# A minibinder against the Ignavibacterium album nucleotidyltransferase

A phenylalanine sits in a loop of the Ignavibacterium album nucleotidyltransferase, an aromatic ring at a site that mixes leucine-rich helices with charged strands and loops. An 84-residue minibinder was varied against this surface. All structures and binding effects here were computed, and none was measured in a laboratory.

Target sequence: MKIDKEYILKFLRHNKNFLRKEFGVTEISLFGSFARGEETEDSDIDLFVDMPPDLHKLLSLIEFLENNLKRKIDIVRNREYLKQRLVRRIQEEKISA

Starting binder: SKHQRFIAFMERQIRDLEREAGRDPRLRERVEEMRRILRVIKDIARKIEAGRASSEDFQRLQAQQFRVVAIKEEHRLRIKEQRQ

Predicted structure:
Amino acid sequence: MKIDKEYILKFLRHNKNFLRKEFGVTEISLFGSFARGEETEDSDIDLFVDMPPDLHKLLSLIEFLENNLKRKIDIVRNREYLKQRLVRRIQEEKISA
Amino acid sequence: SKHQRFIAFMERQIRDLEREAGRDPRLRERVEEMRRILRVIKDIARKIEAGRASSEDFQRLQAQQFRVVAIKEEHRLRIKEQRQ
């Protein structure tokens, strides 16, 4: 099965209500190599997520996505004290689901 | 237990970062910091399993868990920035 940004975004959009109800996800965006169309067979799926600071829900979200997308998931939770230099790249390339 | 799930998750994250670090001294320093924090988390988890954890232990556990996750997330962003 080939996974690209269109597949990932369709999956996230289809499951948007489930992600909100089960994990408290209010916004989720794809960034990194998949968002740029530069992914390889070994690329992680990079996601920028608005959700509560709940570590149990964060781990459960990662497990759900890895089980369904069959790729390692790398989540960065949006929070107030992220360094702006690092966040700028995400804002420029992210694609909101 | 949920503490063992968290420990296993962070061990995987640390191993992945260690493989990516190679000889980069800044990344190796981050890995060492994460290992120190995880050791504290493991020590507290053992106290919880033995029924010997104080309320301060539970508060410290939560703080250390958030700290090690934040280090991983910030470092992941830095690696993505450097690849560009």
């Amino acid at each position: 099965m080939k996974i690209d940004k269109e597949y990932i975004l369709k999956f996230l959009r289809h499951n948007k209500n489930f992600l909100r109800k089960e994990f408290g996800v209010t916004e989720i965006s794809l960034f990194g190599s998949f968002a740029r169309g530069e992914e390889t067979e070994d690329s992680d799926i990079d996601l920028f997520v608005d959700m509560p600071p709940d570590l149990h829900k964060l781990l459960s979200l990662i497990e759900f996505l890895e089980n369904n997308l069959k790729r390692k998931i790398d989540i960065v939770r949006n929070r107030e004290y992220l360094k702006q230099r690092l966040v700028r790249r995400i804002q420029e390339e992210k694609i909101s689901a | 237990s949920k503490h063992q799930r968290f420990i296993a998750f962070m061990e995987r994250q640390i191993r992945d970062l260690e493989r990516e670090a190679g000889r980069d001294p800044r990344l190796r320093e981050r890995v060492e910091e994460m290992r120190r924090i995880l050791r504290v988390i493991k020590d507290i988890a053992r106290k919880i399993e033995a029924g010997r954890a104080s309320s301060e232990d539970f508060q410290r556990l939560q703080a250390q868990q958030f700290r090690v996750v934040a280090i991983k997330e910030e470092h992941r962003l830095r690696i993505k920035e450097q690849r560009q």

The binder's first helix lay against the target's Leu59 and Ile62. Its third helix ran from the target's Leu55, past a strand, to Phe31. Each round was compared with the incumbent, the best design up to that point.

## The third helix, from Leu55 to the target strand

Round 1 changed binder alanine 70, which only grazed the target's Arg79, to aspartate. Predicted binding deteriorated relative to the starting design. No reliable bound arrangement emerged, so the contacts could not explain why an acid near an arginine fared poorly.

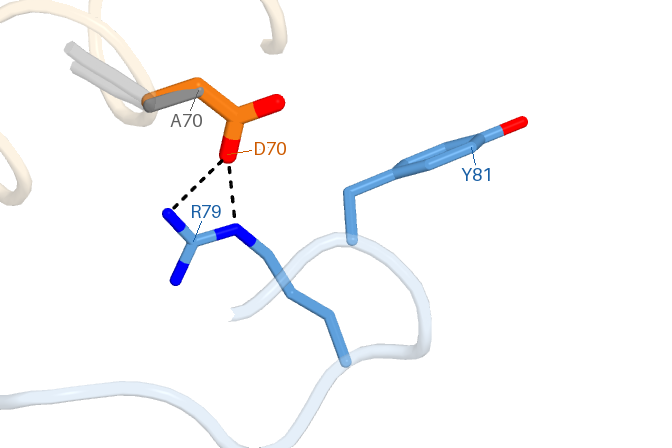
Alanine 70 to aspartate near target Arg79 and Tyr81, with the old side chain gray, the new one orange and target residues blue. Only one of the repeated predictions is pictured each time, with dashes for its possible hydrogen bonds; a bond that most other predictions lack is treated as absent in the text.

Round 2 changed binder phenylalanine 66, which rested on the target's Pro53 and Leu55, to histidine. The computed call was worse, again without a dependable model. A more polar ring may have weakened a nonpolar contact that this design relied on.

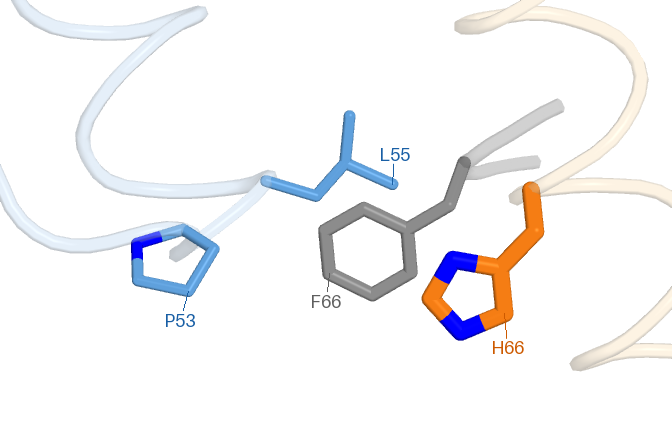
Phenylalanine 66 to histidine beside target Pro53 and Leu55.

Round 3 evaluated binder glutamate 73 to tyrosine. The glutamate had touched the target's Val76, hydrogen-bonded to the Arg77 backbone and formed a salt bridge with Arg79. The variant was predicted to bind more weakly and could not be placed with confidence. Losing the charge that complemented this basic stretch was a plausible cause.

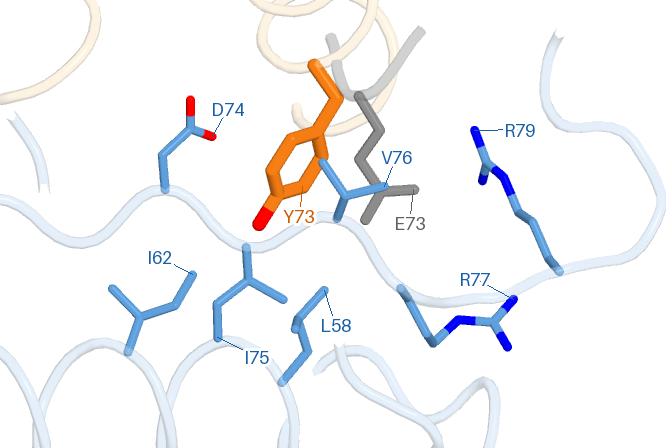
Glutamate 73 to tyrosine near target Val76, Arg77 and Arg79.

## The Leu55 and Leu59 patch and the binder's far end

Round 4 changed binder lysine 2, which had no stable target contact, to phenylalanine. Predicted binding improved greatly, and this became the incumbent. The ring lay across the target's Leu55, His56 and Leu59, probably burying nonpolar surface that the lysine had left open. Elsewhere, binder Lys80 reached target Phe31, while binder Arg76 lost its salt bridge to target Asp44.

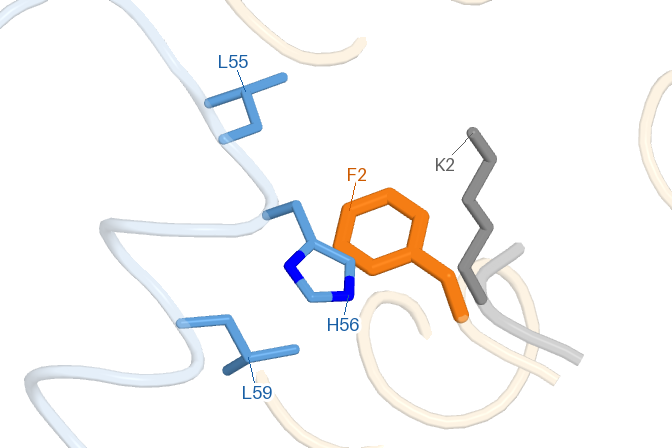
Lysine 2 to phenylalanine against target Leu55, His56 and Leu59.

Round 5 combined phenylalanine 2 to tyrosine, phenylalanine 66 to valine, lysine 80 to arginine and glutamine 84 to aspartate. The binder's two rings had flanked target Leu55, its lysine had contacted Phe31 and Asp46, and its glutamine had hydrogen-bonded to Arg89. The predicted call was far worse. No trustworthy complex resulted, and no single change could be blamed.

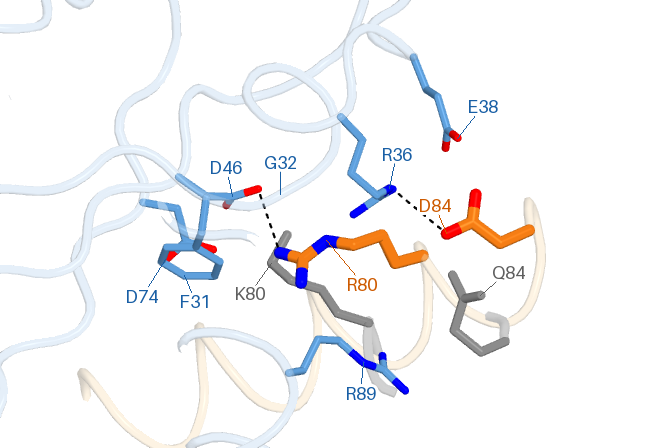
Lysine 80 to arginine and glutamine 84 to aspartate near target Phe31, Asp46 and Arg89.

Round 6 evaluated phenylalanine 2 to tyrosine, phenylalanine 66 to methionine, glutamate 74 to leucine and glutamate 81 to threonine. Besides the same rings, this replaced binder Glu74, which had no regular partner, and Glu81, which paired with target Arg85. The variant was expected to bind far more weakly.

Binder Tyr2 missed target Leu55, Met66 missed Pro53, and Leu74 only brushed Leu86. Binder Thr81 reached target Arg89 and Ile90, but Leu77 and Lys80 both left Phe31. Thinner packing at both ends may have mattered, though the changes were not separated.

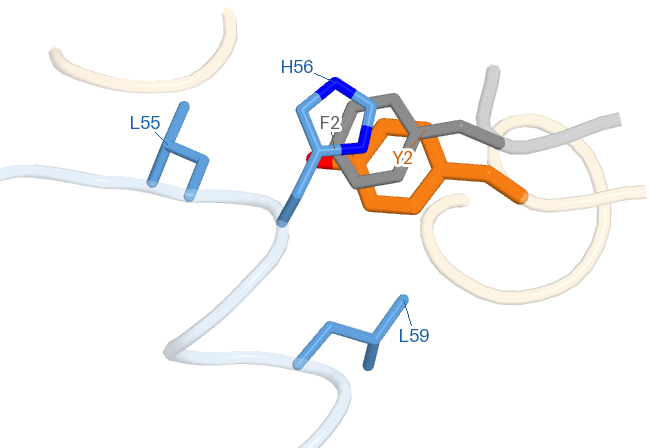
Phenylalanine 2 to tyrosine beside target Leu55, His56 and Leu59.

Round 7 combined phenylalanine 2 to leucine, arginine 5 to isoleucine, phenylalanine 6 to tryptophan and glutamate 74 to leucine. Binder Phe2, Arg5 and, marginally, Phe6 had met target Leu59; Arg5 had also paired with Glu63, and Glu74 had been free. Predicted binding deteriorated sharply, with no credible placement. The loss of the ring or the salt bridge could have contributed.

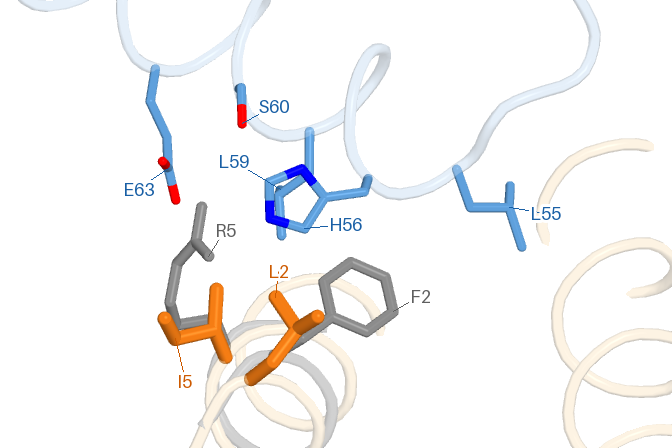
Phenylalanine 2 to leucine and arginine 5 to isoleucine, laid onto the earlier design's pose near target Leu55, Leu59 and Glu63.

Round 8 changed binder phenylalanine 66, still on target Pro53 and Leu55, to glutamine. The computed call was worse. The glutamine kept Leu55 and hydrogen-bonded to the Pro53 backbone, which apparently did not make up for a ring lying against the proline.

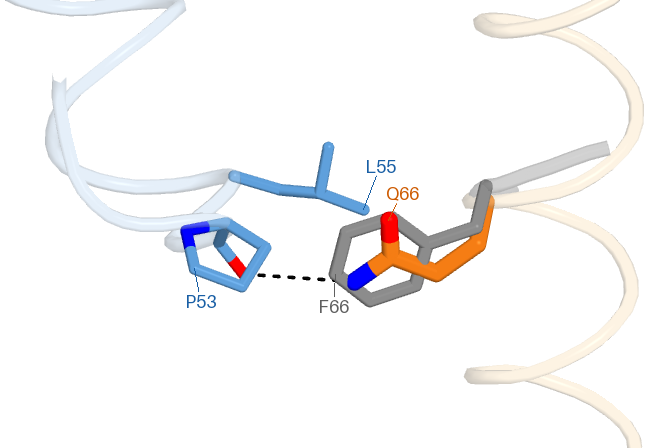
Phenylalanine 66 to glutamine beside target Pro53 and Leu55.

Round 9 evaluated binder phenylalanine 2 to valine, removing the ring from target Leu55, His56 and Leu59. Binding was predicted to be far weaker, and no convincing complex formed. Valine was probably too short to span the patch, suggesting that nonpolar character alone was insufficient.

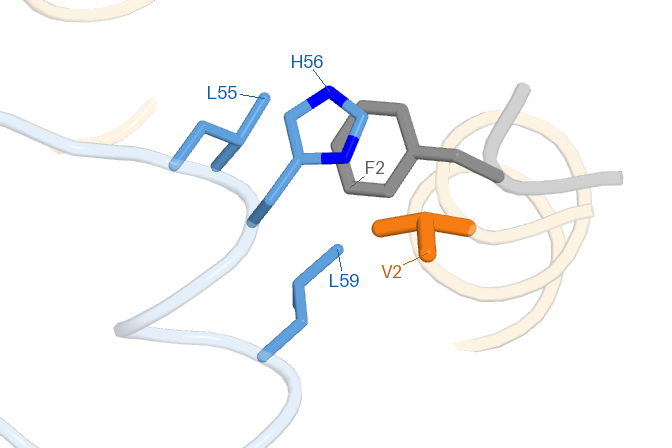
Phenylalanine 2 to valine near target Leu55, His56 and Leu59.

## The Phe31 pocket and the target's helical face

Round 10 changed binder glutamate 81, the salt-bridge partner of target Arg85, to phenylalanine. Predicted binding improved, and the change joined Phe2 in the incumbent. The ring nestled against the target's Phe31, Arg89 and Ile90, and its backbone hydrogen-bonded to Arg89. Filling this pocket seemingly outweighed losing the salt bridge, along with binder Lys80's contact with Phe31 and Gln84's packing against Arg89.

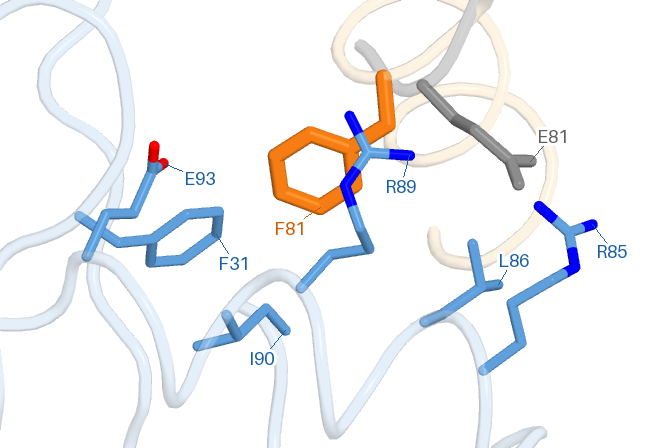
Glutamate 81 to phenylalanine among target Phe31, Arg85, Arg89 and Ile90.

Round 11 changed binder glutamine 65, which leaned on target Leu55, to isoleucine. The predicted call was far worse. Isoleucine touched the same leucine, so the contacts did not account for the drop.

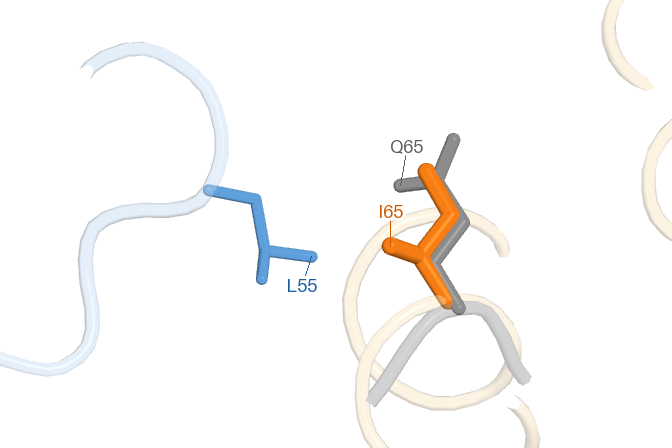
Glutamine 65 to isoleucine beside target Leu55.

Round 12 evaluated binder phenylalanine 9, seated on target Leu59 and Ile62, to tyrosine. It was expected to bind about as strongly as the incumbent and was not kept. The ring retained both contacts, and its hydroxyl found no target partner. Binder Lys72 and Glu73 gained hydrogen bonds to the target backbone without evident benefit.

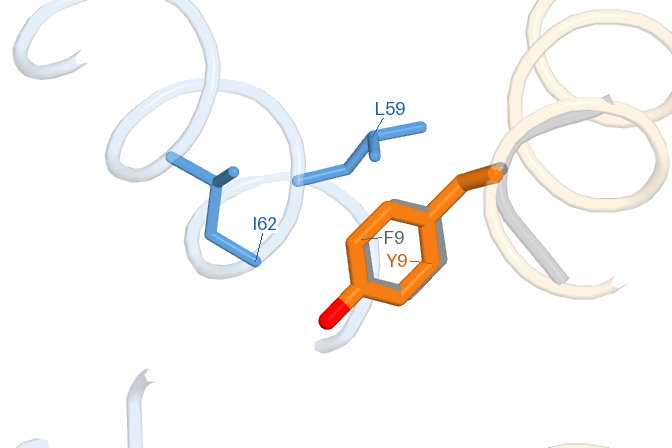
Phenylalanine 9 to tyrosine against target Leu59 and Ile62.

## The charged strands and their neighbours

Round 13 combined glutamine 13 to glutamate, arginine 23 to aspartate, phenylalanine 66 to histidine and alanine 70 to aspartate. Binder Gln13 and Ala70 had just reached target Lys72 and Arg79, respectively; Arg23 had no lasting contact, and Phe66 covered Pro53 and Leu55. Predicted binding improved, and all four changes were carried forward.

Binder Glu13 paired with target Lys72, despite the nearby Asp74, while Asp23 remained unengaged and His66 kept the old ring's contacts. Binder Asp70 formed salt bridges with target Arg77 and Arg79 and hydrogen-bonded to Tyr81, and Glu73 also paired with Arg77. Better charge matching was a plausible explanation, but no change could be credited alone. His66 and Asp70 had each been unfavorable in the starting design, so their effects apparently depended on the surrounding sequence.

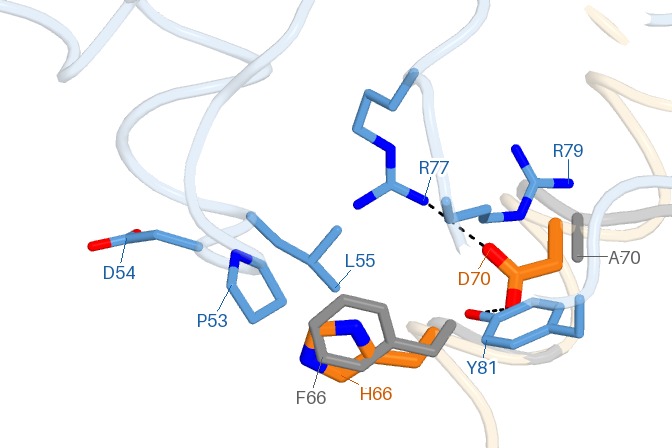
Alanine 70 to aspartate and phenylalanine 66 to histidine near target Pro53, Leu55, Arg77, Arg79 and Tyr81.

## The aromatic contacts at Phe31 and Leu59

Round 14 changed binder phenylalanine 81, lodged against target Phe31, Arg89 and Ile90, to aspartate. The computed call was worse. The short acid only skimmed target Arg85 and Arg89, and binder Asp70 lost part of its hold on Arg79. Vacating the pocket probably cost more than the opposite charge offered.

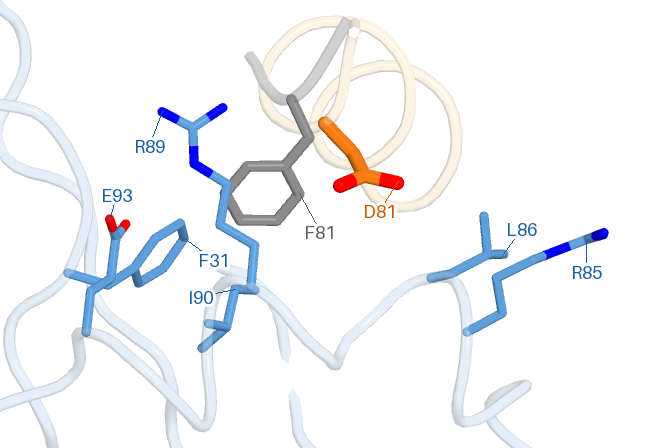
Phenylalanine 81 to aspartate near target Phe31, Arg85, Arg89 and Ile90.

Round 15 evaluated binder phenylalanine 9 to tyrosine in the newer incumbent, where the ring still met target Leu59 and Ile62. Predicted strength was about equal, and Phe9 stayed. Tyrosine preserved both contacts, while binder Arg5 replaced Phe6 against Leu59. The ring seemed to matter more than the hydroxyl.

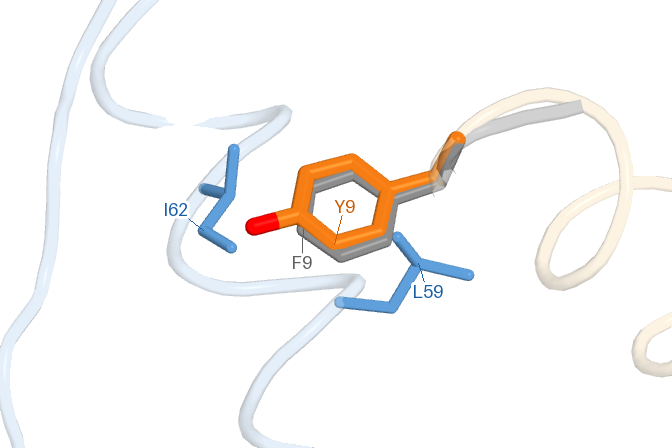
Phenylalanine 9 to tyrosine beside target Leu59 and Ile62.

Round 16 changed binder phenylalanine 81, in its pocket of target Phe31, Arg89 and Ile90, to tyrosine. Predicted binding held roughly steady, leaving the incumbent in place. The tyrosine also reached target Leu86 and hydrogen-bonded to Glu93, while binder Asp70 lost its hydrogen bond to the target's Tyr81. These shifts may have offset each other.

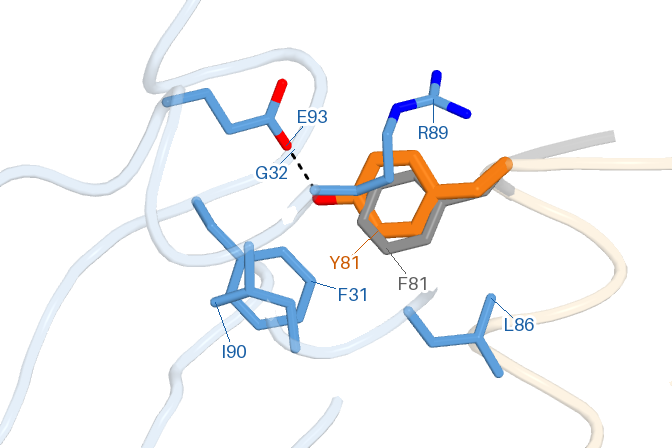
Phenylalanine 81 to tyrosine among target Phe31, Leu86, Arg89, Ile90 and Glu93.

## The whole interface

The best design came from round 13 and carried Phe2, Glu13, Asp23, His66, Asp70 and Phe81. It was predicted to bind far better than the start, with a confidently modelled interface.

Final binder: SFHQRFIAFMEREIRDLEREAGDDPRLRERVEEMRRILRVIKDIARKIEAGRASSEDFQRLQAQQHRVVDIKEEHRLRIKFQRQ

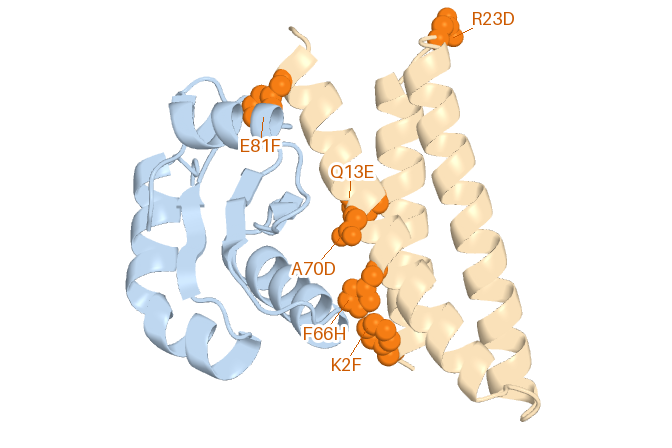
The final complex, with the target pale blue, the binder pale orange and side chains that differ from the start as orange spheres.

The predictions favored aromatic rings at both ends of the site. Binder position 2 was best served by phenylalanine across target Leu55, His56 and Leu59. Position 81 took phenylalanine or tyrosine against target Phe31, Arg89 and Ile90, alongside binder Leu77. Either ring also suited position 9, and position 66 favored a ring on target Pro53 and Leu55, with histidine accepted only in combination.

Between those patches, the favored design matched charges. Binder Asp70 and Glu73 faced target Arg77 and Arg79, and Glu13 and Asp16 faced Lys72. Binder Arg76 and Lys80 met the target's Asp74 and Asp46, while Arg5 and Arg12 met Glu63 and Glu66. Most of these pairs were never tested singly.

The predictions argued against valine or lysine at binder position 2, isoleucine at 65, glutamine at 66, tyrosine at 73 and an acid at 81. Extra hydrogen bonds brought no clear predicted gain by themselves, and none of the single changes that gave up a ring's packing was favored.